# A nanobody against a ribosomal-protein-alanine N-acetyltransferase

The surface this nanobody covered combined an N-terminal strand, a helical face of aromatic and charged side chains, and a rim of arginine-bearing loops. It belongs to a ribosomal-protein-alanine N-acetyltransferase from unclassified Deltaproteobacteria. All structures and outcomes here were computed from models of the interface, and none was measured.

Target sequence: MNCQGLRVTPLDHSDLAPVAAVEQTLADSWSRHGLEAELAQPAGWQLVVRTTDGGAVLAYVFGRTVTDEGEILRLAVLPTARRRGVGSFLLRYLLDLLGRQGVRVCHLEVRAGNHGAIRLYEKMGFTVSGRRRAYYAVPPEDAVLMTKQPRQGEQA

Starting nanobody: EVQLVESGGGLVQPGGSLRLSCTASGMTGDILFMGWYRQAPGNQRELAATIYSDGDTFYADSVKGRFTISRDKNTVYLQMNSLKPEDTAVYYCHLAIFKSDDGGYFYWGQGTQVTVSS

Co-folded model of the target and the binder:
Amino acid sequence: MNCQGLRVTPLDHSDLAPVAAVEQTLADSWSRHGLEAELAQPAGWQLVVRTTDGGAVLAYVFGRTVTDEGEILRLAVLPTARRRGVGSFLLRYLLDLLGRQGVRVCHLEVRAGNHGAIRLYEKMGFTVSGRRRAYYAVPPEDAVLMTKQPRQGEQA
Amino acid sequence: EVQLVESGGGLVQPGGSLRLSCTASGMTGDILFMGWYRQAPGNQRELAATIYSDGDTFYADSVKGRFTISRDKNTVYLQMNSLKPEDTAVYYCHLAIFKSDDGGYFYWGQGTQVTVSS
Repeated sequence: MNCQGLRVTPLDHSDLAPVAAVEQTLADSWSRHGLEAELAQPAGWQLVVRTTDGGAVLAYVFGRTVTDEGEILRLAVLPTARRRGVGSFLLRYLLDLLGRQGVRVCHLEVRAGNHGAIRLYEKMGFTVSGRRRAYYAVPPEDAVLMTKQPRQGEQA
Repeated sequence: EVQLVESGGGLVQPGGSLRLSCTASGMTGDILFMGWYRQAPGNQRELAATIYSDGDTFYADSVKGRFTISRDKNTVYLQMNSLKPEDTAVYYCHLAIFKSDDGGYFYWGQGTQVTVSS
């Protein structure tokens, strides 16, 4: 019996259209222009998750690394993939990758009222490290800052 | 093709123990980590434990101190002690590999049922 498999790759230009389409189905969506701008960011990294048969986008993450600090700017998992643990796979893969690249700390910001996302990040080992008042503008809302130290993995 | 063969699930009374095992075969590339996810009915699949290629481990808070993960080559084990009804779930073996010039691959097994009857 064949195992179910996922493939995680760097996001490339051919992924932008399907990612933009998925983004429009999610809360706090980024525009196509915003996605393109972030893909062009020199310090940026972007990963996409698909089934191993090259199927539809299931999840993606955008972030940046400056020196030894990383920041997750956007992590999205399609609702149909959420019950399968795809988000935790992507986070575990990402944090292992960042750790092996010398990243010593990874940060993110989330709306203070987004208790579901905060619980997910806590279960993945992130802890609250701060709060920024009125960080989000539309609607106004505080951001909760969360931080995790990626593990330093074995080099190939 | 990659295959994951799980065993060791079953029915156990609260306070009891089970040992899960999972053997990976048919893969190319380097193992990054192996581990166990679990899914109770109606819930999202959650990570229980992971062991990395260098031997380092991660445990969810809900299982710390009760579960021990270990690996011998392509086989990962989960020793589950002091089992509680809340541990009732399907346990899925998980494998992450890296293939140079190709990327990361994640695989799950079919799952093995663990039932802790109160």

Numbering runs sequentially along each chain, without an antibody scheme. At the start, the binder's CDR3 paired with the backbone of target Gln4 to Val8 with help from the adjoining framework, CDR1 lay against target Arg92 and Tyr93, and CDR2 reached target Arg151. Each round changed the current lead, meaning the best binder so far.

## CDR1 and CDR2 on the helical face

Round 1 made Leu32→Lys/Thr50→Lys, and the variant ranked far lower. In the binder, Leu32 of CDR1 had packed on target Tyr93, and Thr50 of CDR2 had grazed target Arg92. Two new positive charges near that arginine may have been repelled, but no reliable pose emerged, and neither change was tested alone.

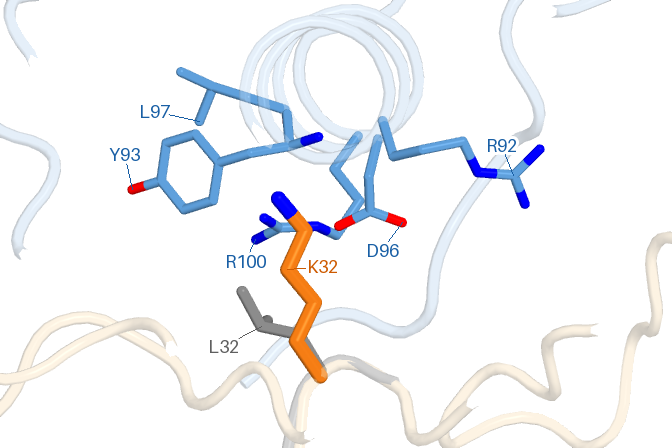
Leu32→Lys laid onto the earlier pose near target Arg92, Tyr93 and Asp96, with the old side chain gray, the new one orange and target residues blue. Dashes in these pictures mark polar contacts in a single prediction; the description keeps to bonds found in a majority of the models.

Tyr52→Phe, in round 2, was predicted to be strongly deleterious. This CDR2 tyrosine had rested on target Asp96 and Arg151, and the variant could not be placed with confidence. Only a hydroxyl was removed, suggesting that it suited these charged neighbours, although it had shown no hydrogen bond.

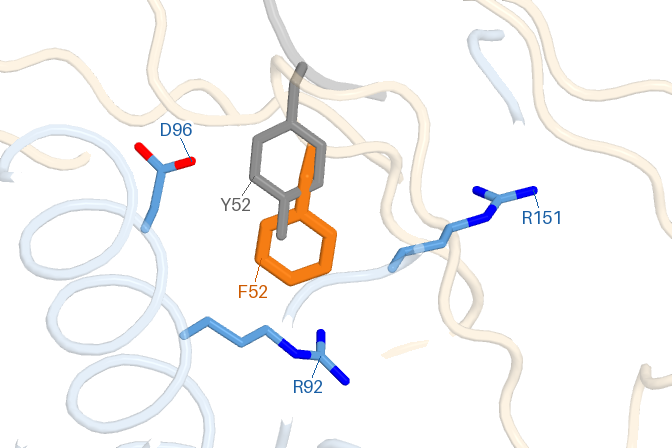
Tyr52→Phe beside target Arg92, Asp96 and Arg151.

Round 3 combined Tyr52→Gln/Gly104→Ser and ranked far lower, with no dependable pose. Glutamine kept polarity at binder position 52 but gave up the ring. Serine added a side chain where CDR3 made a backbone hydrogen bond to target Val8. Either could have been responsible.

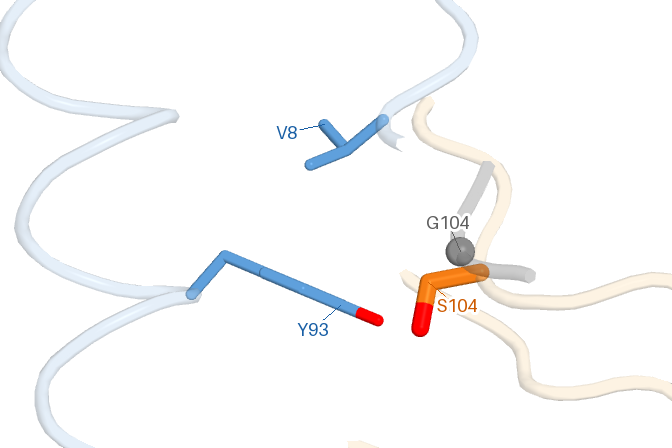
Gly104→Ser laid onto the earlier pose near target Val8 and Tyr93.

In round 4, Phe33→Tyr was predicted to be highly deleterious. The CDR1 phenylalanine had packed against target Arg92 and Tyr93. An added hydroxyl may have lacked room or a partner there, though the model was too uncertain to tell.

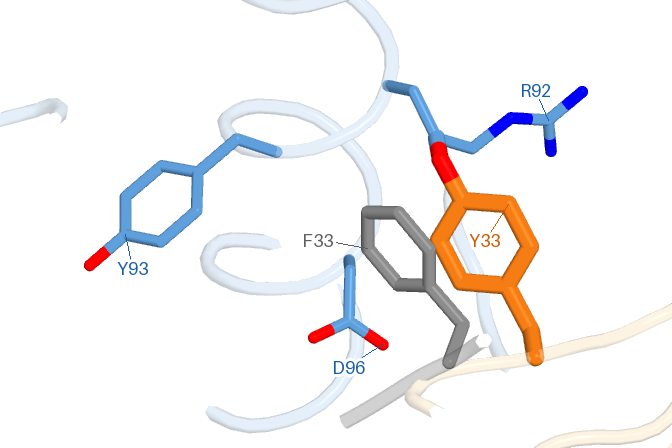
Phe33→Tyr beside target Arg92, Tyr93 and Asp96.

## CDR3 along the N-terminal strand

Gly104→Tyr ranked far lower in round 5 and left the pose unresolved. Glycine permits close approach and unusual backbone angles, which its hydrogen bond to target Val8 may have required. That reading also fitted the earlier serine variant.

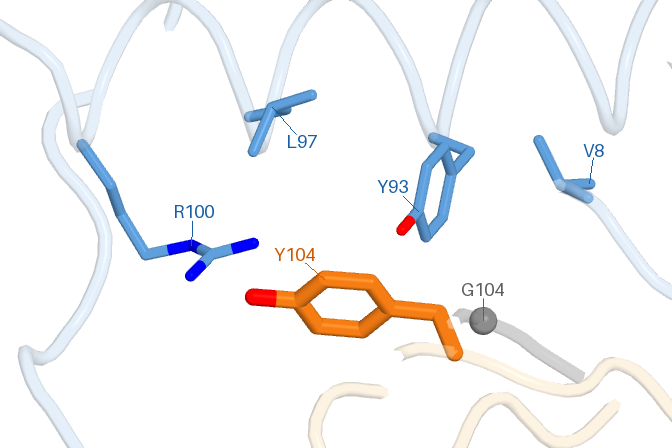
Gly104→Tyr laid onto the earlier pose near target Val8, Tyr93 and Leu97.

Round 6 introduced Phe98→Ser/Tyr107→Phe, a pair predicted to be deleterious. In CDR3, Phe98 had only brushed target Tyr93, while Tyr107 had covered target Cys3 and Gly5. One change removed a ring and the other a hydroxyl, and without a trustworthy pose their effects could not be separated.

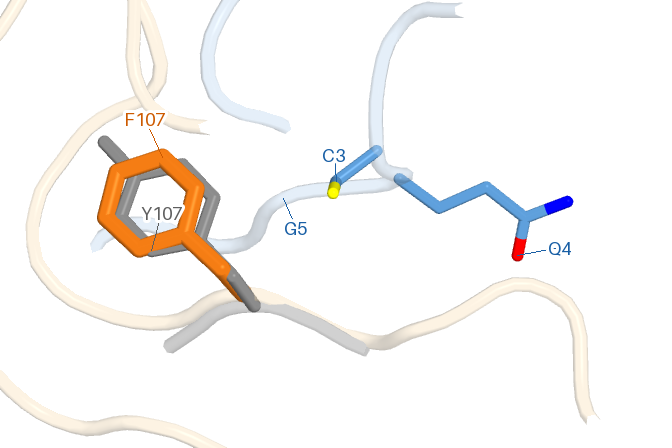
Tyr107→Phe laid onto the earlier pose near target Cys3, Gln4 and Gly5.

With Lys99→Pro, round 7 ranked far lower and gave no credible pose. This CDR3 lysine had no steady target contact, so lost contacts did not explain the result. Proline restricts the backbone and may have distorted the loop. The starting nanobody remained the current lead.

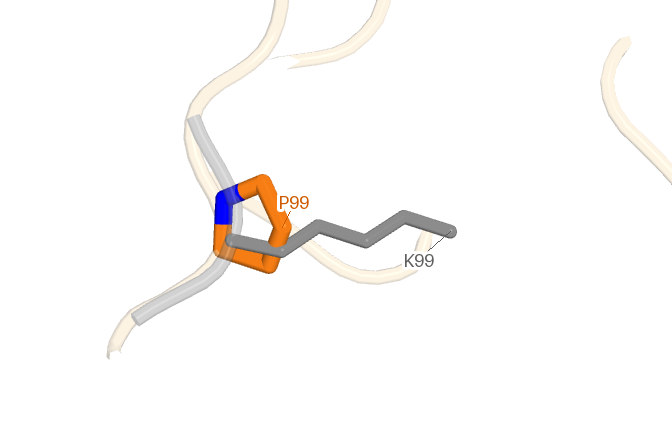
Lys99→Pro laid onto the earlier pose, with no target residue close enough to draw.

## The charged edge of the helical face

Round 8 tried Leu32→Asp/Asp56→Asn, which was predicted to be beneficial and became the current lead. Binder Asp32 gave up the leucine's packing on target Tyr93 and found no steady partner. In CDR2, Asn56 merely skimmed target Glu154, and both it and Asp54 lost their salt bridges to target Arg151. Meanwhile, binder Phe98 settled onto target Arg92, Tyr93 and Asp96. That packing may have outweighed the losses, but neither change could take sole credit.

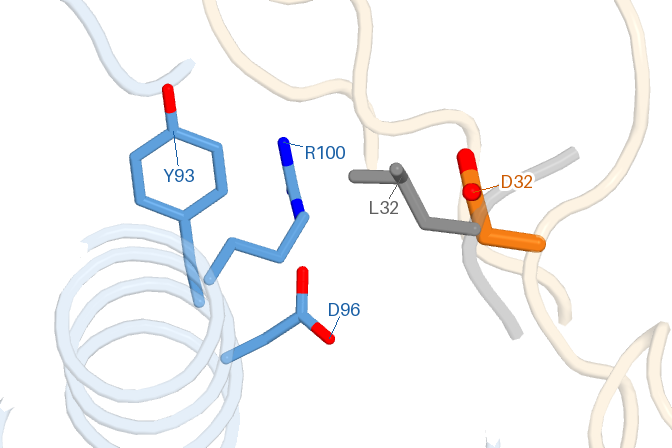
Leu32→Asp near target Tyr93, Asp96 and Arg100.

Phe58→Asp ranked higher in round 9 and was carried forward. The CDR2 ring had made only glancing contact with target Lys123, and the aspartate made no steady contact. A negative charge plausibly suited the nearby lysine better, though the contacts alone did not account for the gain.

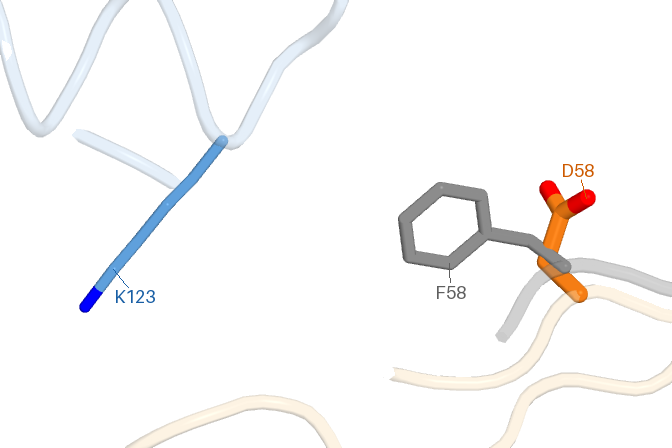
Phe58→Asp near target Lys123.

## CDR3 between strand and helix

In round 10, Gly103→Glu/Phe106→Leu ranked far lower. Binder Gly103 had lightly touched target Val8, Thr9 and Tyr93, whereas the glutamate formed a salt bridge with target Arg7 and packed on target Thr52. The pose shifted, and binder residue 106 moved its backbone hydrogen bond from target Leu6 to Gln4. Binder Asp102 and Tyr105 both lost hydrogen bonds to target Arg7. The new salt bridge apparently did not compensate for the slipped strand pairing.

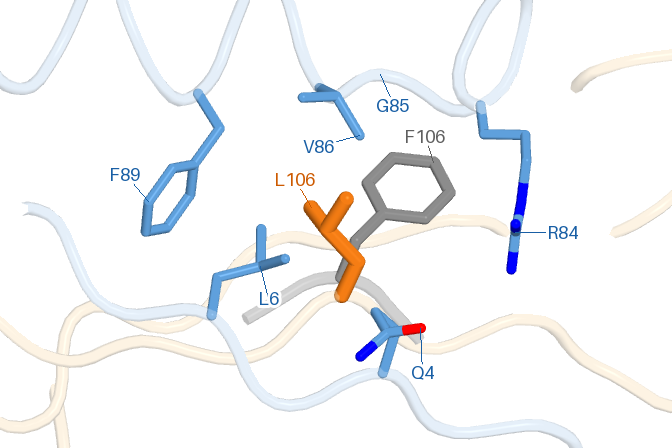
Phe106→Leu near target Gln4, Leu6, Val86 and Phe89, with the old binder laid onto the new pose.

Round 11 made Tyr105→Phe/Tyr107→Ile, and the prediction was deleterious. Binder Phe105 still packed on target Thr52 but lost the tyrosine's hydrogen bond and packing with target Arg7. Ile107 kept target Gly5 but no longer reached Thr52. Both changes thinned CDR3's contacts, so either may have mattered.

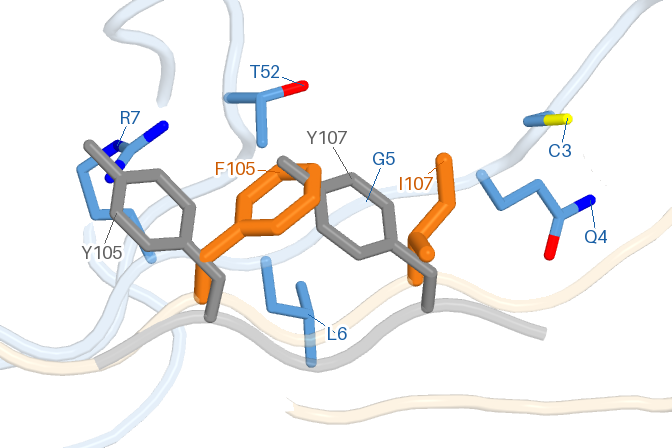
Tyr105→Phe/Tyr107→Ile along target Gly5, Arg7 and Thr52.

His94→Trp/Lys99→Asp ranked lower in round 12. At the base of CDR3, tryptophan packed on target Phe89 and Arg92, where histidine had hardly touched the arginine. Asp99 removed a like-charge pairing with target Arg100 but also lost the lysine's packing there. Much of this looked favorable, including a new hydrogen bond from binder Trp108 to target Gln4, so the contacts left the drop largely unexplained.

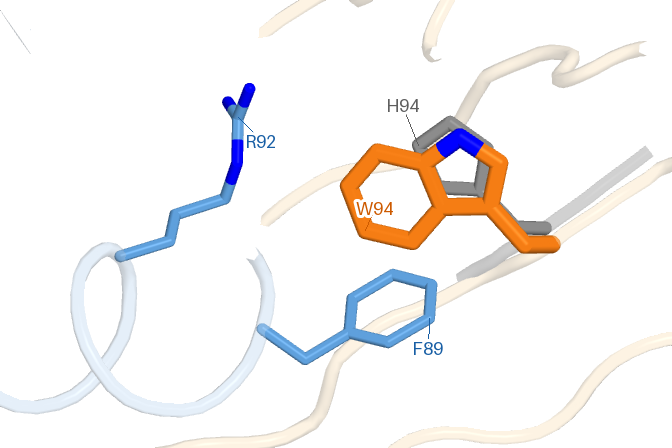
His94→Trp beside target Phe89 and Arg92.

Round 13 tested Phe106→Leu alone, which was predicted to be beneficial and became the current lead. Leucine kept the backbone hydrogen bond to target Leu6 and the packing on target Leu6 and Phe89. Elsewhere, binder Asp58 gained a salt bridge with target Lys123. The smaller hydrophobic side chain may have let the binder sit more comfortably. This result also implicated Glu103 in the drop of round 10.

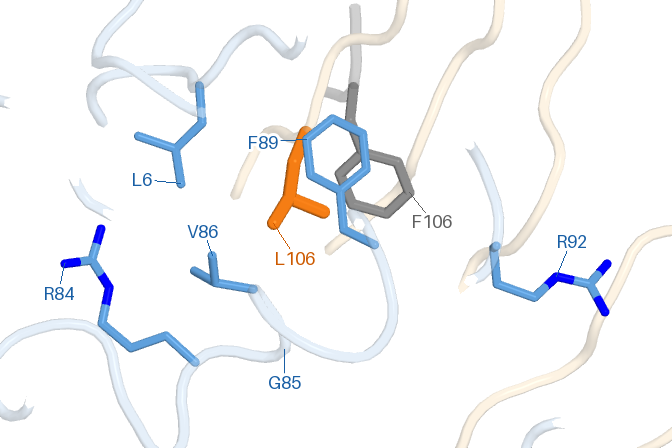
Phe106→Leu among target Leu6, Val86 and Phe89.

Gly103→Leu, in round 14, was predicted to be severely deleterious. Glycine had sat lightly against target Val8 and Tyr93, while leucine only grazed target Leu6, Arg7, Thr52 and Phe89 in a shifted pose. The binder lost hydrogen bonds from Tyr37 to target Gly85 and from Asp102 to target Arg7, along with the Lys123 salt bridge. In this background, a larger residue at 103 seemed to displace the binder.

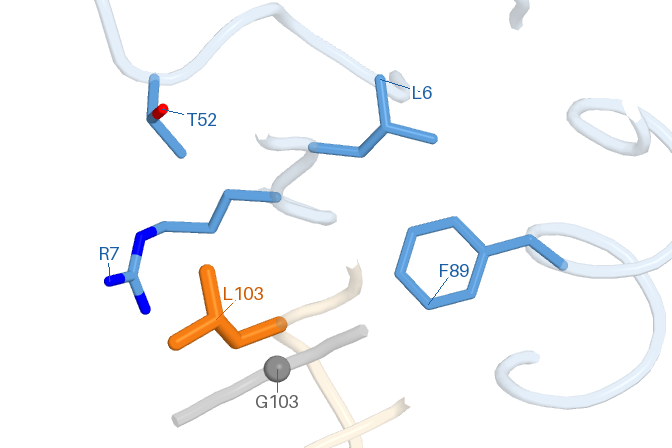
Gly103→Leu near target Leu6, Arg7, Thr52 and Phe89, with the old binder laid onto the new pose.

## CDR1 and CDR3 around target Tyr93

Round 15 made the reversion Asp32→Leu and ranked lower. In the current lead, binder Asp32 had acquired a salt bridge with target Arg92, which leucine traded for packing on target Tyr93 and Asp96. Binder Phe98 moved from target Phe89, Arg92 and Asp96 toward Leu97 and Arg100. Binder Asp30 gained a salt bridge with that Arg100, apparently too little to offset the losses.

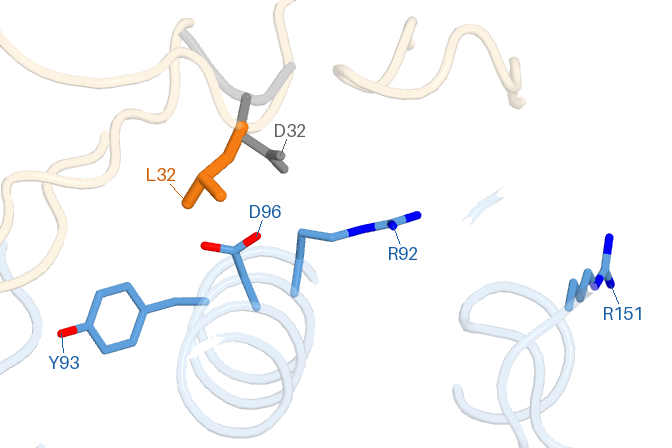
Asp32→Leu beside target Arg92, Tyr93 and Asp96.

Asp32→Leu/Gly103→Glu ranked higher in round 16 and became the current lead. Binder Leu32 again gave up the salt bridge, this time packing on target Arg92 as well as Tyr93 and Asp96. Glu103 replaced glycine's faint contacts with a salt bridge to target Arg7 and a hydrogen bond from its backbone to target Tyr93. Binder Asp30 paired with target Arg100, and Tyr52 reached target Met124, although Asp102 lost its bond to target Arg7.

Comparison with round 15 showed that Glu103 helped alongside Leu32, whereas rounds 10 and 13 showed that it hurt alongside Asp32. The two positions appeared coupled, perhaps because Leu32 supported a pose with room for the glutamate.

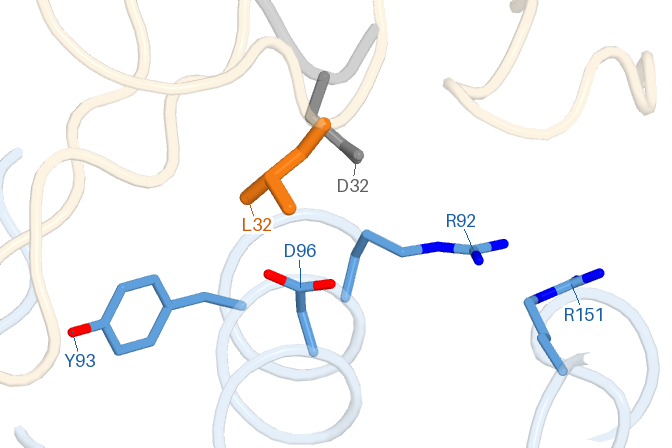
Asp32→Leu near target Arg92, Tyr93 and Asp96, in the variant that also carried Gly103→Glu.

In round 17, Asp30→Asn/Asp102→Tyr was predicted to be strongly deleterious. Neutralizing this CDR1 aspartate removed its salt bridge with target Arg100. In CDR3, Tyr102 replaced faint contacts with packing on target Pro10, Leu47 and Leu97 and a hydrogen bond to target Gln101. However, binder Leu32 lost target Arg92, and Phe33 lost target Ser88. The missing charge or the new bulk may have unsettled CDR1.

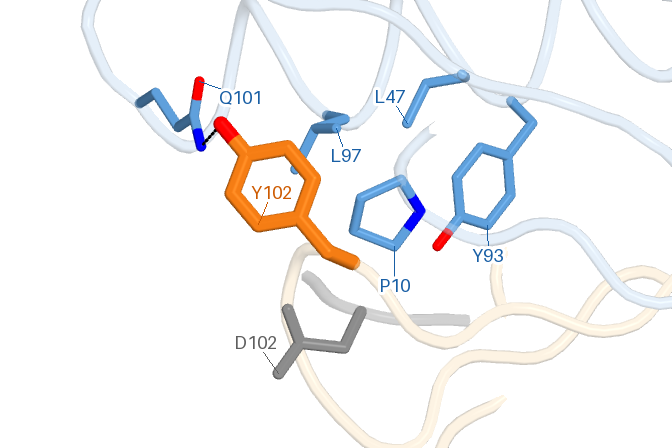
Asp102→Tyr among target Pro10, Leu47, Leu97 and Gln101.

## The complex as a whole

The best design came from round 16 and ranked far higher than the start, with a confidently predicted interface. It carried Asp56→Asn/Phe58→Asp/Gly103→Glu/Phe106→Leu, with position 32 back at leucine.

Final nanobody: EVQLVESGGGLVQPGGSLRLSCTASGMTGDILFMGWYRQAPGNQRELAATIYSDGNTDYADSVKGRFTISRDKNTVYLQMNSLKPEDTAVYYCHLAIFKSDDEGYLYWGQGTQVTVSS

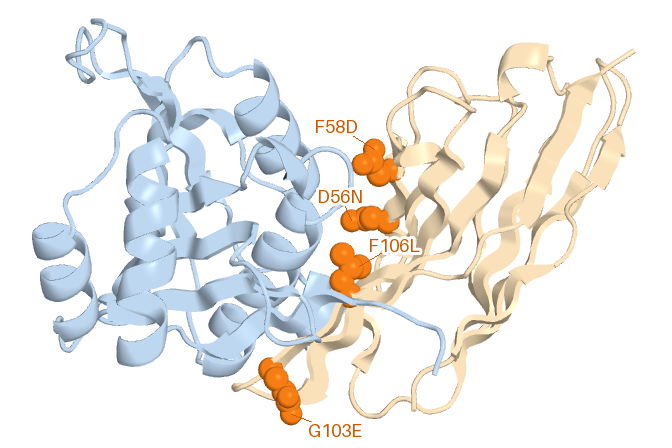
The whole final complex, with the target pale blue, the binder pale orange and side chains that differ from the start as orange spheres.

## What this target wants from a binder

The predictions favored a CDR3 paired with the backbone of target Leu6 and Val8. That meant glycine at binder position 104, tyrosine at 105 to meet target Arg7, and leucine at 106 against target Leu6 and Phe89. On the helical face, they favored hydrophobic packing from binder Leu32, Phe33 and Phe98, with tyrosine kept at 52.

Around that core, the favored design set acidic side chains against the target's basic ones: binder Asp30 with Arg100, Asp54 with Arg151, Asp58 with Lys123, and Glu103 with Arg7. Glu103 was favored only together with Leu32, while Asp32 was preferred when 103 was glycine.

The models argued against tyrosine at binder positions 33 and 104, phenylalanine at 52, proline at 99 and leucine at 103. Lysines at 32 and 50 were disfavored as a pair. Added contacts were a poor guide when they came with a shifted pose or a loosened hold on the strand or helix.